User: The target is a CheW-like domain-containing protein from unclassified Candidatus Rokubacteria.

Target sequence: MRSREAGVPFDWGRSAGDGGPGSTRSMALFTVACVDYAIDAARVRHLFPAGREAGRSIAFDGATFPVIDLRSIFRLPAGPRTGRVLLMDDGAGRTAALVVDAVGTPARLDQRALTALPPVFRGQERVHFEGLALLDDRVVVVIAPRGLLARAWPRQVAV

Starting minibinder sequence: GERFEGESEDGVFEQIFTPDPESADSSDLTNVESVGLFFARLLFPEVPPVYTVRRERRGGELRVTFRMPLTEAAAARYR

Co-folded model of the target and the binder:
Amino acid sequence: MRSREAGVPFDWGRSAGDGGPGSTRSMALFTVACVDYAIDAARVRHLFPAGREAGRSIAFDGATFPVIDLRSIFRLPAGPRTGRVLLMDDGAGRTAALVVDAVGTPARLDQRALTALPPVFRGQERVHFEGLALLDDRVVVVIAPRGLLARAWPRQVAV
Amino acid sequence: GERFEGESEDGVFEQIFTPDPESADSSDLTNVESVGLFFARLLFPEVPPVYTVRRERRGGELRVTFRMPLTEAAAARYR
């Protein structure tokens, strides 16, 4: 079977919820430090190659976006900061750049396949993530864009 | 759930997934160890991650159990 781009639309500005909100969603998949993540594709504004090592911000198409350092926030091992830039909005007016190691083929997520984090996670990680899901044959960490940006937005700008 | 299995001296917790029936071959799940390492680093940031993972498919569920030693710092996090 061949998955055309029409199997999961490259329309990054639209949820895949033709069966209504919360039934299924198109997910953008990506990898950082060998961990697989997903975000709602409707929150992805753009995807482009990372150039040189990203600093604290990235310029794209006449605008500048802060970089959210997932390796630091998620306590992942250090690694190269080259790969792809994923511009993610939180649905509430904030847009940030995620520098990721690789981008995977989009997939659909049935909301019922999303499981909550186990109760042992009591800290800010519960705000960053919607939960876990099994997509294809891999467990992916589903990011909550609003929670991630609410916590990871540059706090130094709160001056 | 409101608690994880094995709340004694070890940090044990369990995640249950309901695979998409069309993604049938969950028995060959390939990245559970990477996910376990990710969780260990979030839960126990002060120590090198030491954990074991066990997975078991039963019916329509994939049960993944993580077992990690508790340090004093980690135990405080669970209380």

Expert: All structures and binding outcomes discussed here are computed predictions, not measurements.

User: The first candidate changes S to N at position 34, in the binder's first helix. How does it fare?

Expert: Predicted affinity is far higher, and this candidate becomes the current lead. The starting design cannot be placed reliably on the target, whereas binder N34 rests against target C34 and hydrogen-bonds to its backbone. The longer amide side chain may reach a backbone partner that serine cannot.

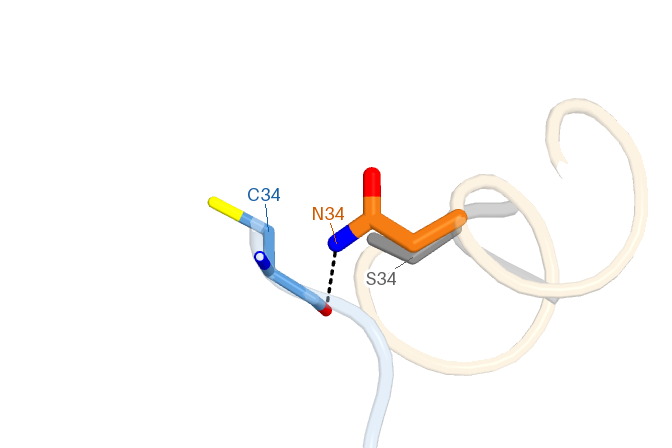
S to N at position 34 beside target C34, with the old side chain gray, the new one orange and target residues blue. Throughout, dashed lines are the polar contacts of just the one model drawn; a bond that most other predictions lack is treated as absent in the text.

User: What about Q to M at position 15, S to Y at position 26 and N to F at position 31 together?

Expert: They give much lower predicted affinity, with no dependable binding arrangement. In the current lead, binder Q15 on the second strand hydrogen-bonds to target T115 and the A116 backbone, while binder N31 on the first helix bonds to target D36 and the V139 backbone. Methionine and phenylalanine cannot reproduce those amide bonds. Binder loop residue S26 bonds to target D137 through its backbone, and which substitution matters most is unresolved.

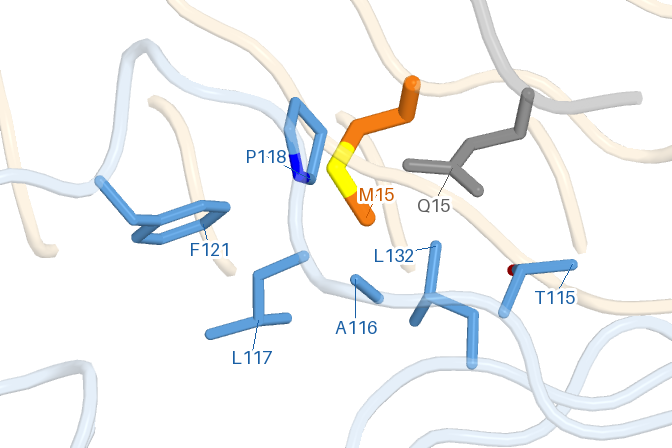
Q to M at position 15, overlaid on the earlier pose, with target T115, A116, P118 and L132.

User: And D to K at position 25, V to E at position 35 and R to V at position 41?

Expert: Predicted affinity falls far below the current lead's, and the binder's placement becomes uncertain. Replacing binder loop residue D25 removes a negative charge near target D137, but the helix gives up V35, which touches target V139, and R41, which touches target P77. Putting glutamate against a nonpolar surface is a plausible cost, though it is not tested alone.

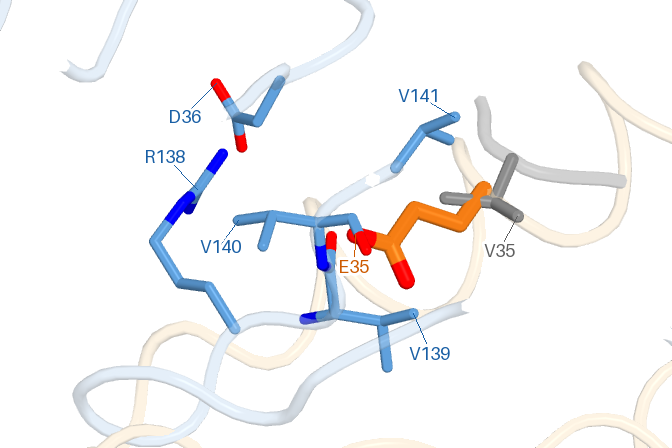
V to E at position 35, overlaid on the earlier pose, near target D36 and R138 through V141.

User: What does E to L at position 2, in the binder's opening loop, do?

Expert: It brings much higher predicted affinity and joins N34 in the current lead. Binder E2 has no lasting target contact, but L2 lies against target V139 and its backbone hydrogen-bonds to target T115. The binder also shifts: its F4 settles against target L117, P118 and F121, while its F13 and Q15 leave P118 and Q15 loses its bond to T115. Leucine seems to provide a hydrophobic anchor for this arrangement.

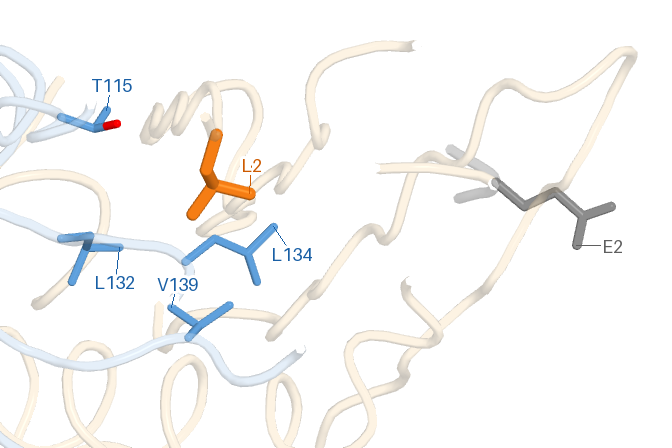
E to L at position 2, with the old binder overlaid on the new pose, near target T115, L132, L134 and V139.

User: How about G to A at position 6, in the first strand?

Expert: Predicted affinity is essentially unchanged, so the current lead stays. Glycine only grazes target P118 and V120, while alanine's methyl group meets target P118 and F121. Binder F39 loses contact with target V141, which may offset that gain.

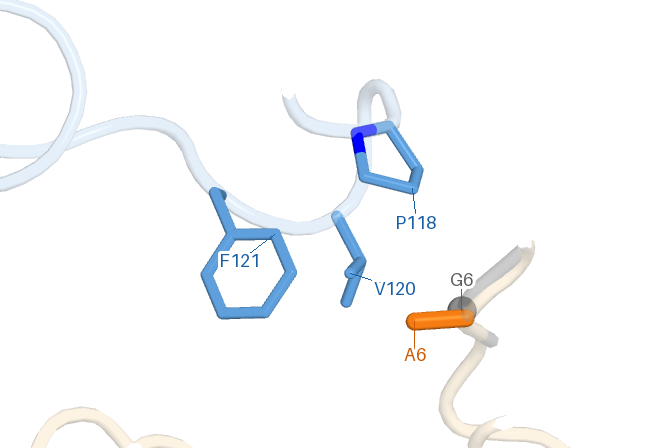
G to A at position 6, with target P118, V120 and F121.

User: What happens with F to I at position 39, in the first helix?

Expert: This candidate has far lower predicted affinity. Binder F39 sits among target L117, F121, F129, L132 and V141, and isoleucine reaches only F121. Binder F4 also loses target F121, among other rearrangements. The smaller, branched side chain probably cannot fill the hydrophobic space that the ring occupies.

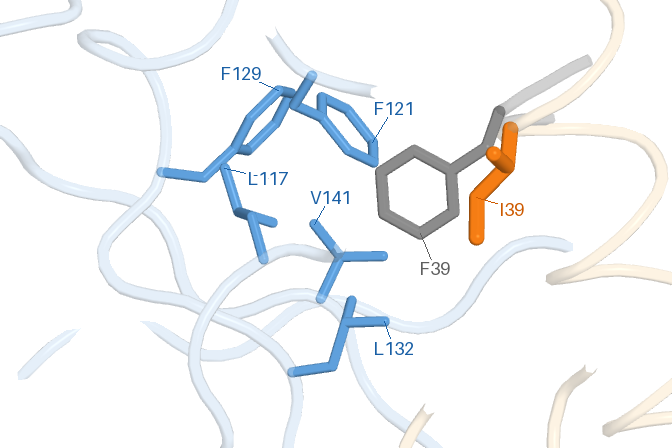
F to I at position 39, with target L117, F121, F129, L132 and V141.

User: And F to L at position 4, in the first strand?

Expert: Predicted affinity is again much lower. Leucine keeps the contacts with target P118 and L132 but loses L117 and F121. Being hydrophobic is apparently not enough here, and the reach of the aromatic ring seems to matter.

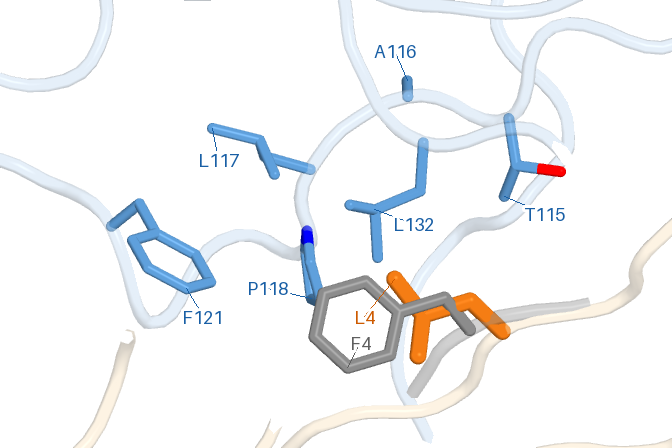
F to L at position 4, with target L117, P118, F121 and L132.

User: Suppose F to V at position 4 comes with F to I at position 39 and L to R at position 43.

Expert: The combination has far lower predicted affinity than the current lead. Binder V4 misses target L117 and F121, and binder I39 touches only target V120 and F121. On the first helix, binder L43 lies against target F121. Arginine there instead touches target V120 and bonds to its backbone, but brings positive charge near target R122. Losing both rings fits the single substitutions, while arginine's own effect is unknown.

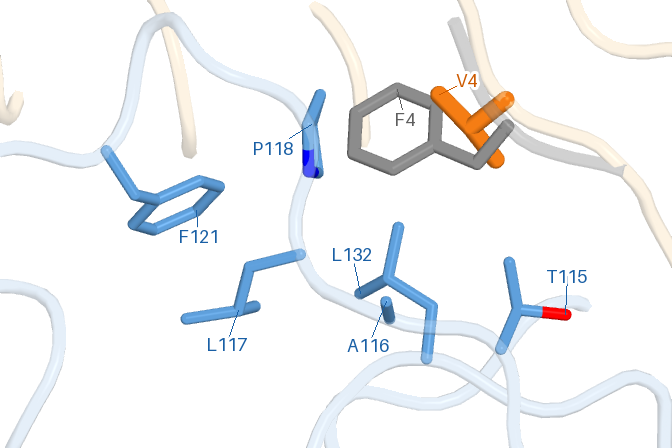
F to V at position 4, with target L117, P118, F121 and L132.

User: What about D to L at position 28, in the loop before the first helix?

Expert: Predicted affinity hardly moves, and the substitution is not kept. Binder D28 bonds through its backbone to target D137, although their negative charges sit close together. Leucine only brushes target L134, D137 and V139, and nearby hydrogen bonds disappear. Relief of repulsion may roughly balance those losses.

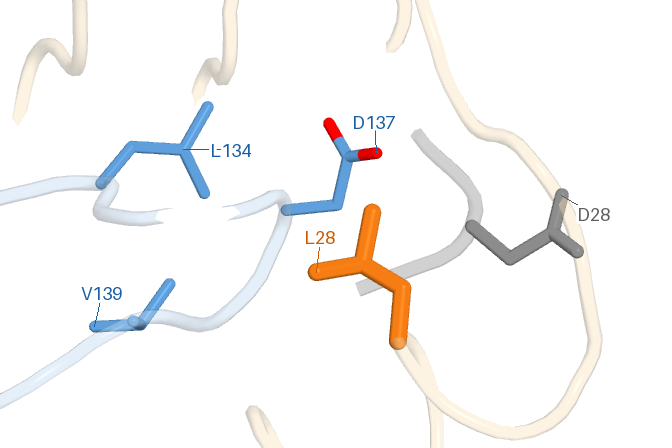
D to L at position 28, with the old binder overlaid on the new pose, near target L134, D137 and V139.

User: How do E to L at position 5, F to M at position 13 and N to D at position 34 fare?

Expert: Predicted affinity is lower. On the binder's strands, position 5 skims target P118 either way, while M13 loses the contact F13 makes with target V120. Binder D34 still touches target C34 but no longer bonds to its backbone, perhaps because aspartate lacks the amide's hydrogen donor. Binder N31 also loses its bond to target D36, so no single cause stands out.

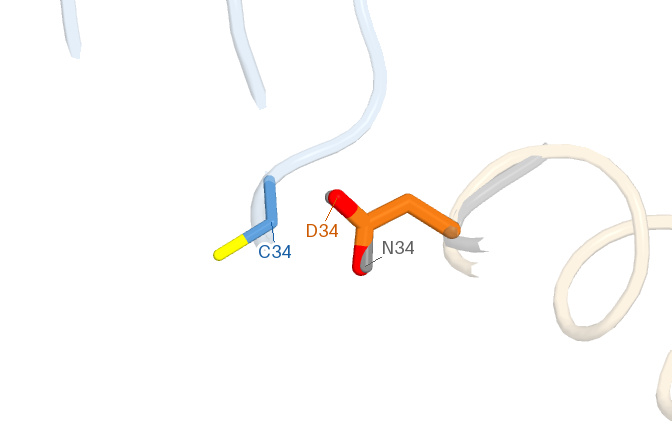
N to D at position 34, beside target C34.

User: What follows from L to G at position 2?

Expert: A large drop in predicted affinity. Glycine loses both the contact with target V139 and the backbone bond to target T115. The binder shifts, and its F4 leaves target L117, P118 and F121 for V120, supporting the idea that leucine holds this strand in place.

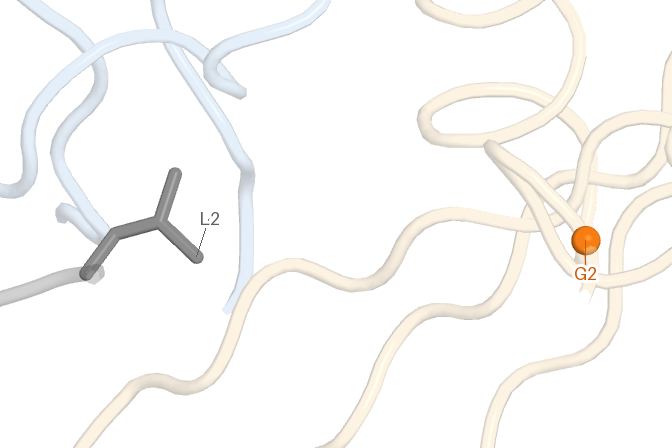
L to G at position 2, with the old binder overlaid on the new pose and no target residue near enough to draw.

User: And E to F at position 5, V to F at position 35 and R to F at position 41?

Expert: Together they make predicted affinity much lower. Binder F35 extends beyond target V139 to L132, V140 and V141, binder F41 meets target P77 more fully than arginine does, and binder F5 finds no steady partner. However, binder F4 loses target L117 and F121. The added bulk may displace existing contacts, though no one substitution can be blamed.

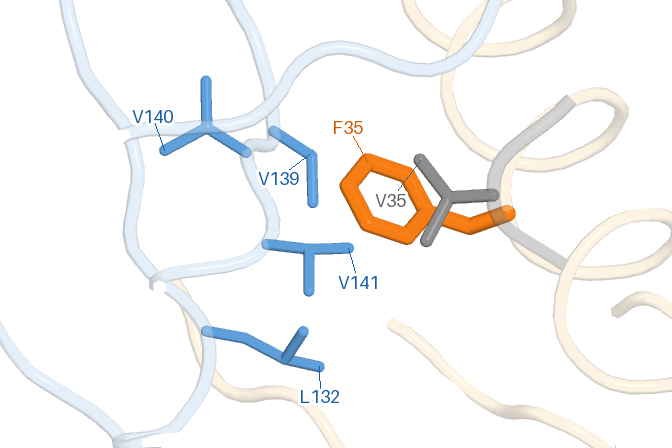
V to F at position 35, with target L132, V139, V140 and V141.

User: What does V to E at position 53, in the third strand, do?

Expert: It leaves predicted affinity about level, and the current lead stands. Neither side chain has a steady target contact, which probably explains the tolerance, even though binder F39 loses target V141.

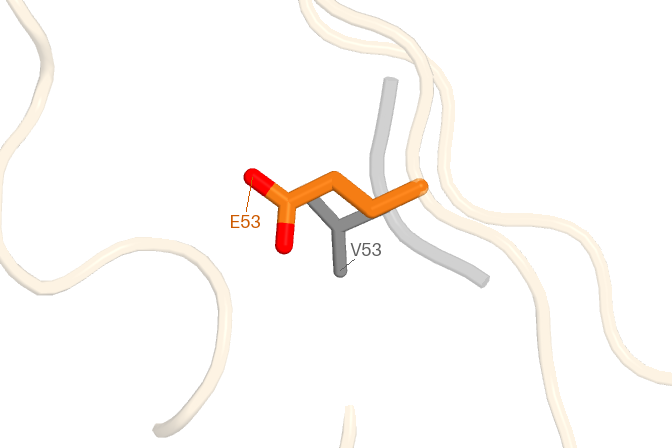
V to E at position 53, with no target residue near enough to draw.

User: How about L to A at position 2?

Expert: Predicted affinity comes out far lower. Alanine gives up target T115 and V139 and only grazes P118 and P119. As with glycine, the binder shifts and its F4 moves off target L117, P118 and F121. A methyl group appears too small to serve as the anchor.

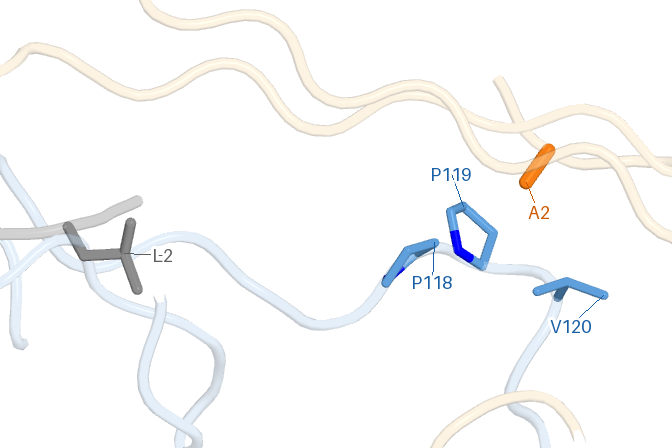
L to A at position 2, with the old binder overlaid on the new pose, near target P118, P119 and V120.

User: And E to N at position 7, in the first strand?

Expert: This gives much lower predicted affinity. Binder E7 only skims target V120, and asparagine has no steady contact. Elsewhere, binder S27 and D28 lose their bonds to target D137, and binder L29 leaves target L134. The local contacts do not explain so large an effect.

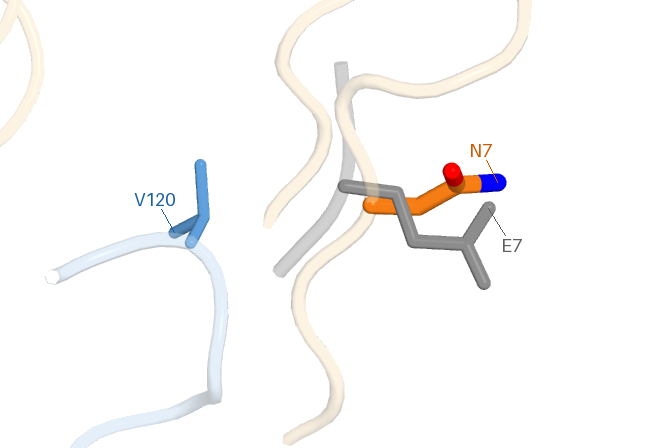
E to N at position 7, near target V120.

User: What about S to V at position 8, D to P at position 20 and S to V at position 27?

Expert: Predicted affinity is higher, and all three enter the current lead. Binder strand position 8 brushes target V120 either way. In the loop, binder P20 rests on target L134, where aspartate has no steady contact, while binder V27 gives up serine's bond to target D137. Binder D28 now bonds backbone to backbone with target D137 and forms a salt bridge with target R138, although binder L29 and N34 lose their packing against target L134 and C34, respectively. The loop may fit better overall, but the credit cannot be divided.

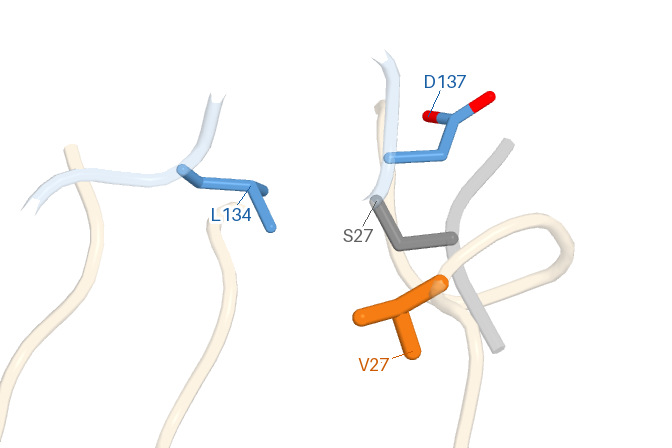
S to V at position 27, with target L134 and D137.

User: What happens with G to Q at position 36, in the first helix?

Expert: Predicted affinity is far lower, and no reliable complex emerges. Binder G36 has no steady target contact, so lost contacts at that position are no explanation. There may simply be no room for glutamine.

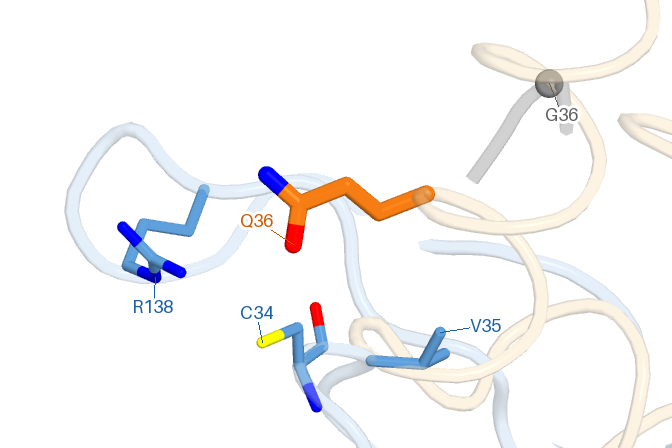
G to Q at position 36, overlaid on the earlier pose, near target C34, V35 and R138.

User: And G to F at position 6, N to M at position 31 and F to K at position 38?

Expert: These lower predicted affinity sharply. In the current lead, binder helix residue F38 nestles among target V35, Y37, F74, L76, F129 and V141. Lysine trades that hydrophobic patch for a salt bridge with target D36 and contact with V139. Binder M31 loses asparagine's hydrogen bonds, and although binder F6 meets target P118 and V120, the binder shifts and its L2 comes away. Losing F38 is a likely contributor, but is not isolated.

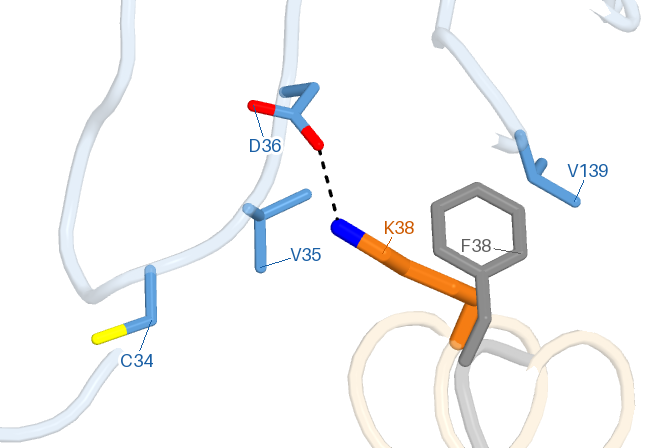
F to K at position 38, with the old binder overlaid on the new pose, near target C34, V35, D36 and V139.

User: How do R to M at position 3, E to R at position 7 and S to E at position 26 fare?

Expert: Predicted affinity is about the same, so the current lead is retained. Binder position 3 loses a faint contact with target T115, while positions 7 and 26 still just graze target V120 and D137, respectively. Binder F13 gains target F121, and binder N31 loses its bond to target D36. Position 7 apparently does not require a negative charge, at least in this combination.

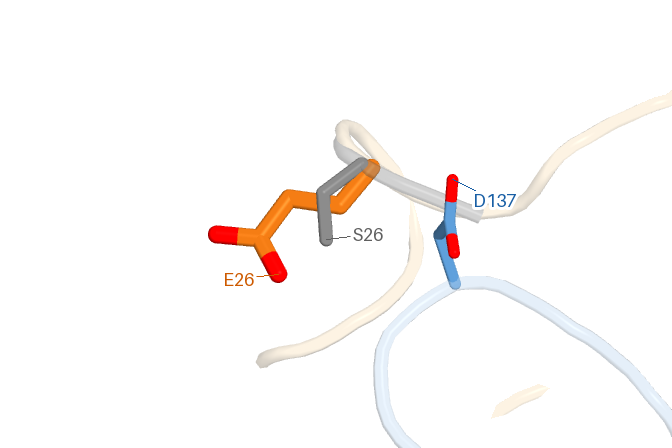
S to E at position 26, near target D137.

User: Which design is best overall, and what does this target want from a binder?

Expert: The best design carries E to L at position 2, S to V at position 8, D to P at position 20, S to V at position 27 and S to N at position 34. Its predicted affinity is far higher than the start's, and its interface is modelled with confidence.

Its sequence is: GLRFEGEVEDGVFEQIFTPPPESADSVDLTNVENVGLFFARLLFPEVPPVYTVRRERRGGELRVTFRMPLTEAAAARYR

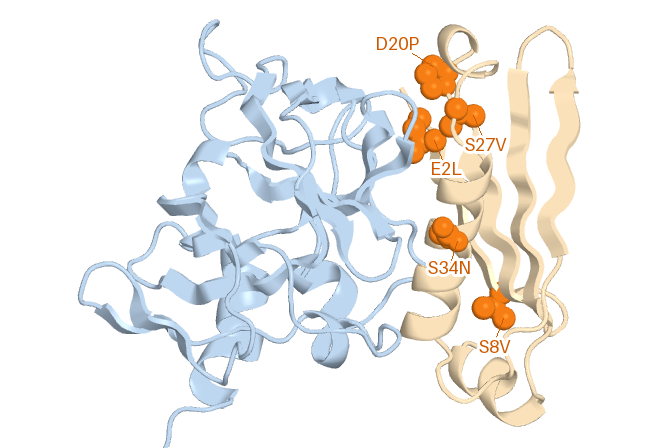
The whole final complex, with the target pale blue, the binder pale orange and side chains that differ from the start as orange spheres.

The predictions favor a hydrophobic core with phenylalanine at binder positions 4, 38 and 39. F4 and F39 cover the target surface around L117, F121 and L132, while F38, tested only in combination, covers target Y37, F74, F129 and their neighbors. Leucine at binder position 2 appears to anchor the arrangement at target L132 and V139, and binder F13, V35, L42 and L43 extend the nonpolar surface.

Around that core, they favor asparagine at binder position 34 and, less certainly, 31, where amides can bond to the target's backbone. They also favor a binder loop that sets P20 against target L134 and D28 beside target D137 and R138.

They disfavor smaller side chains at binder positions 2, 4 and 39, glutamate at 2, glutamine in place of G36 and, for unclear reasons, asparagine at 7. Combinations that put charge at binder positions 35, 38 or 43, or extra bulk at 35, also have much lower predicted affinity.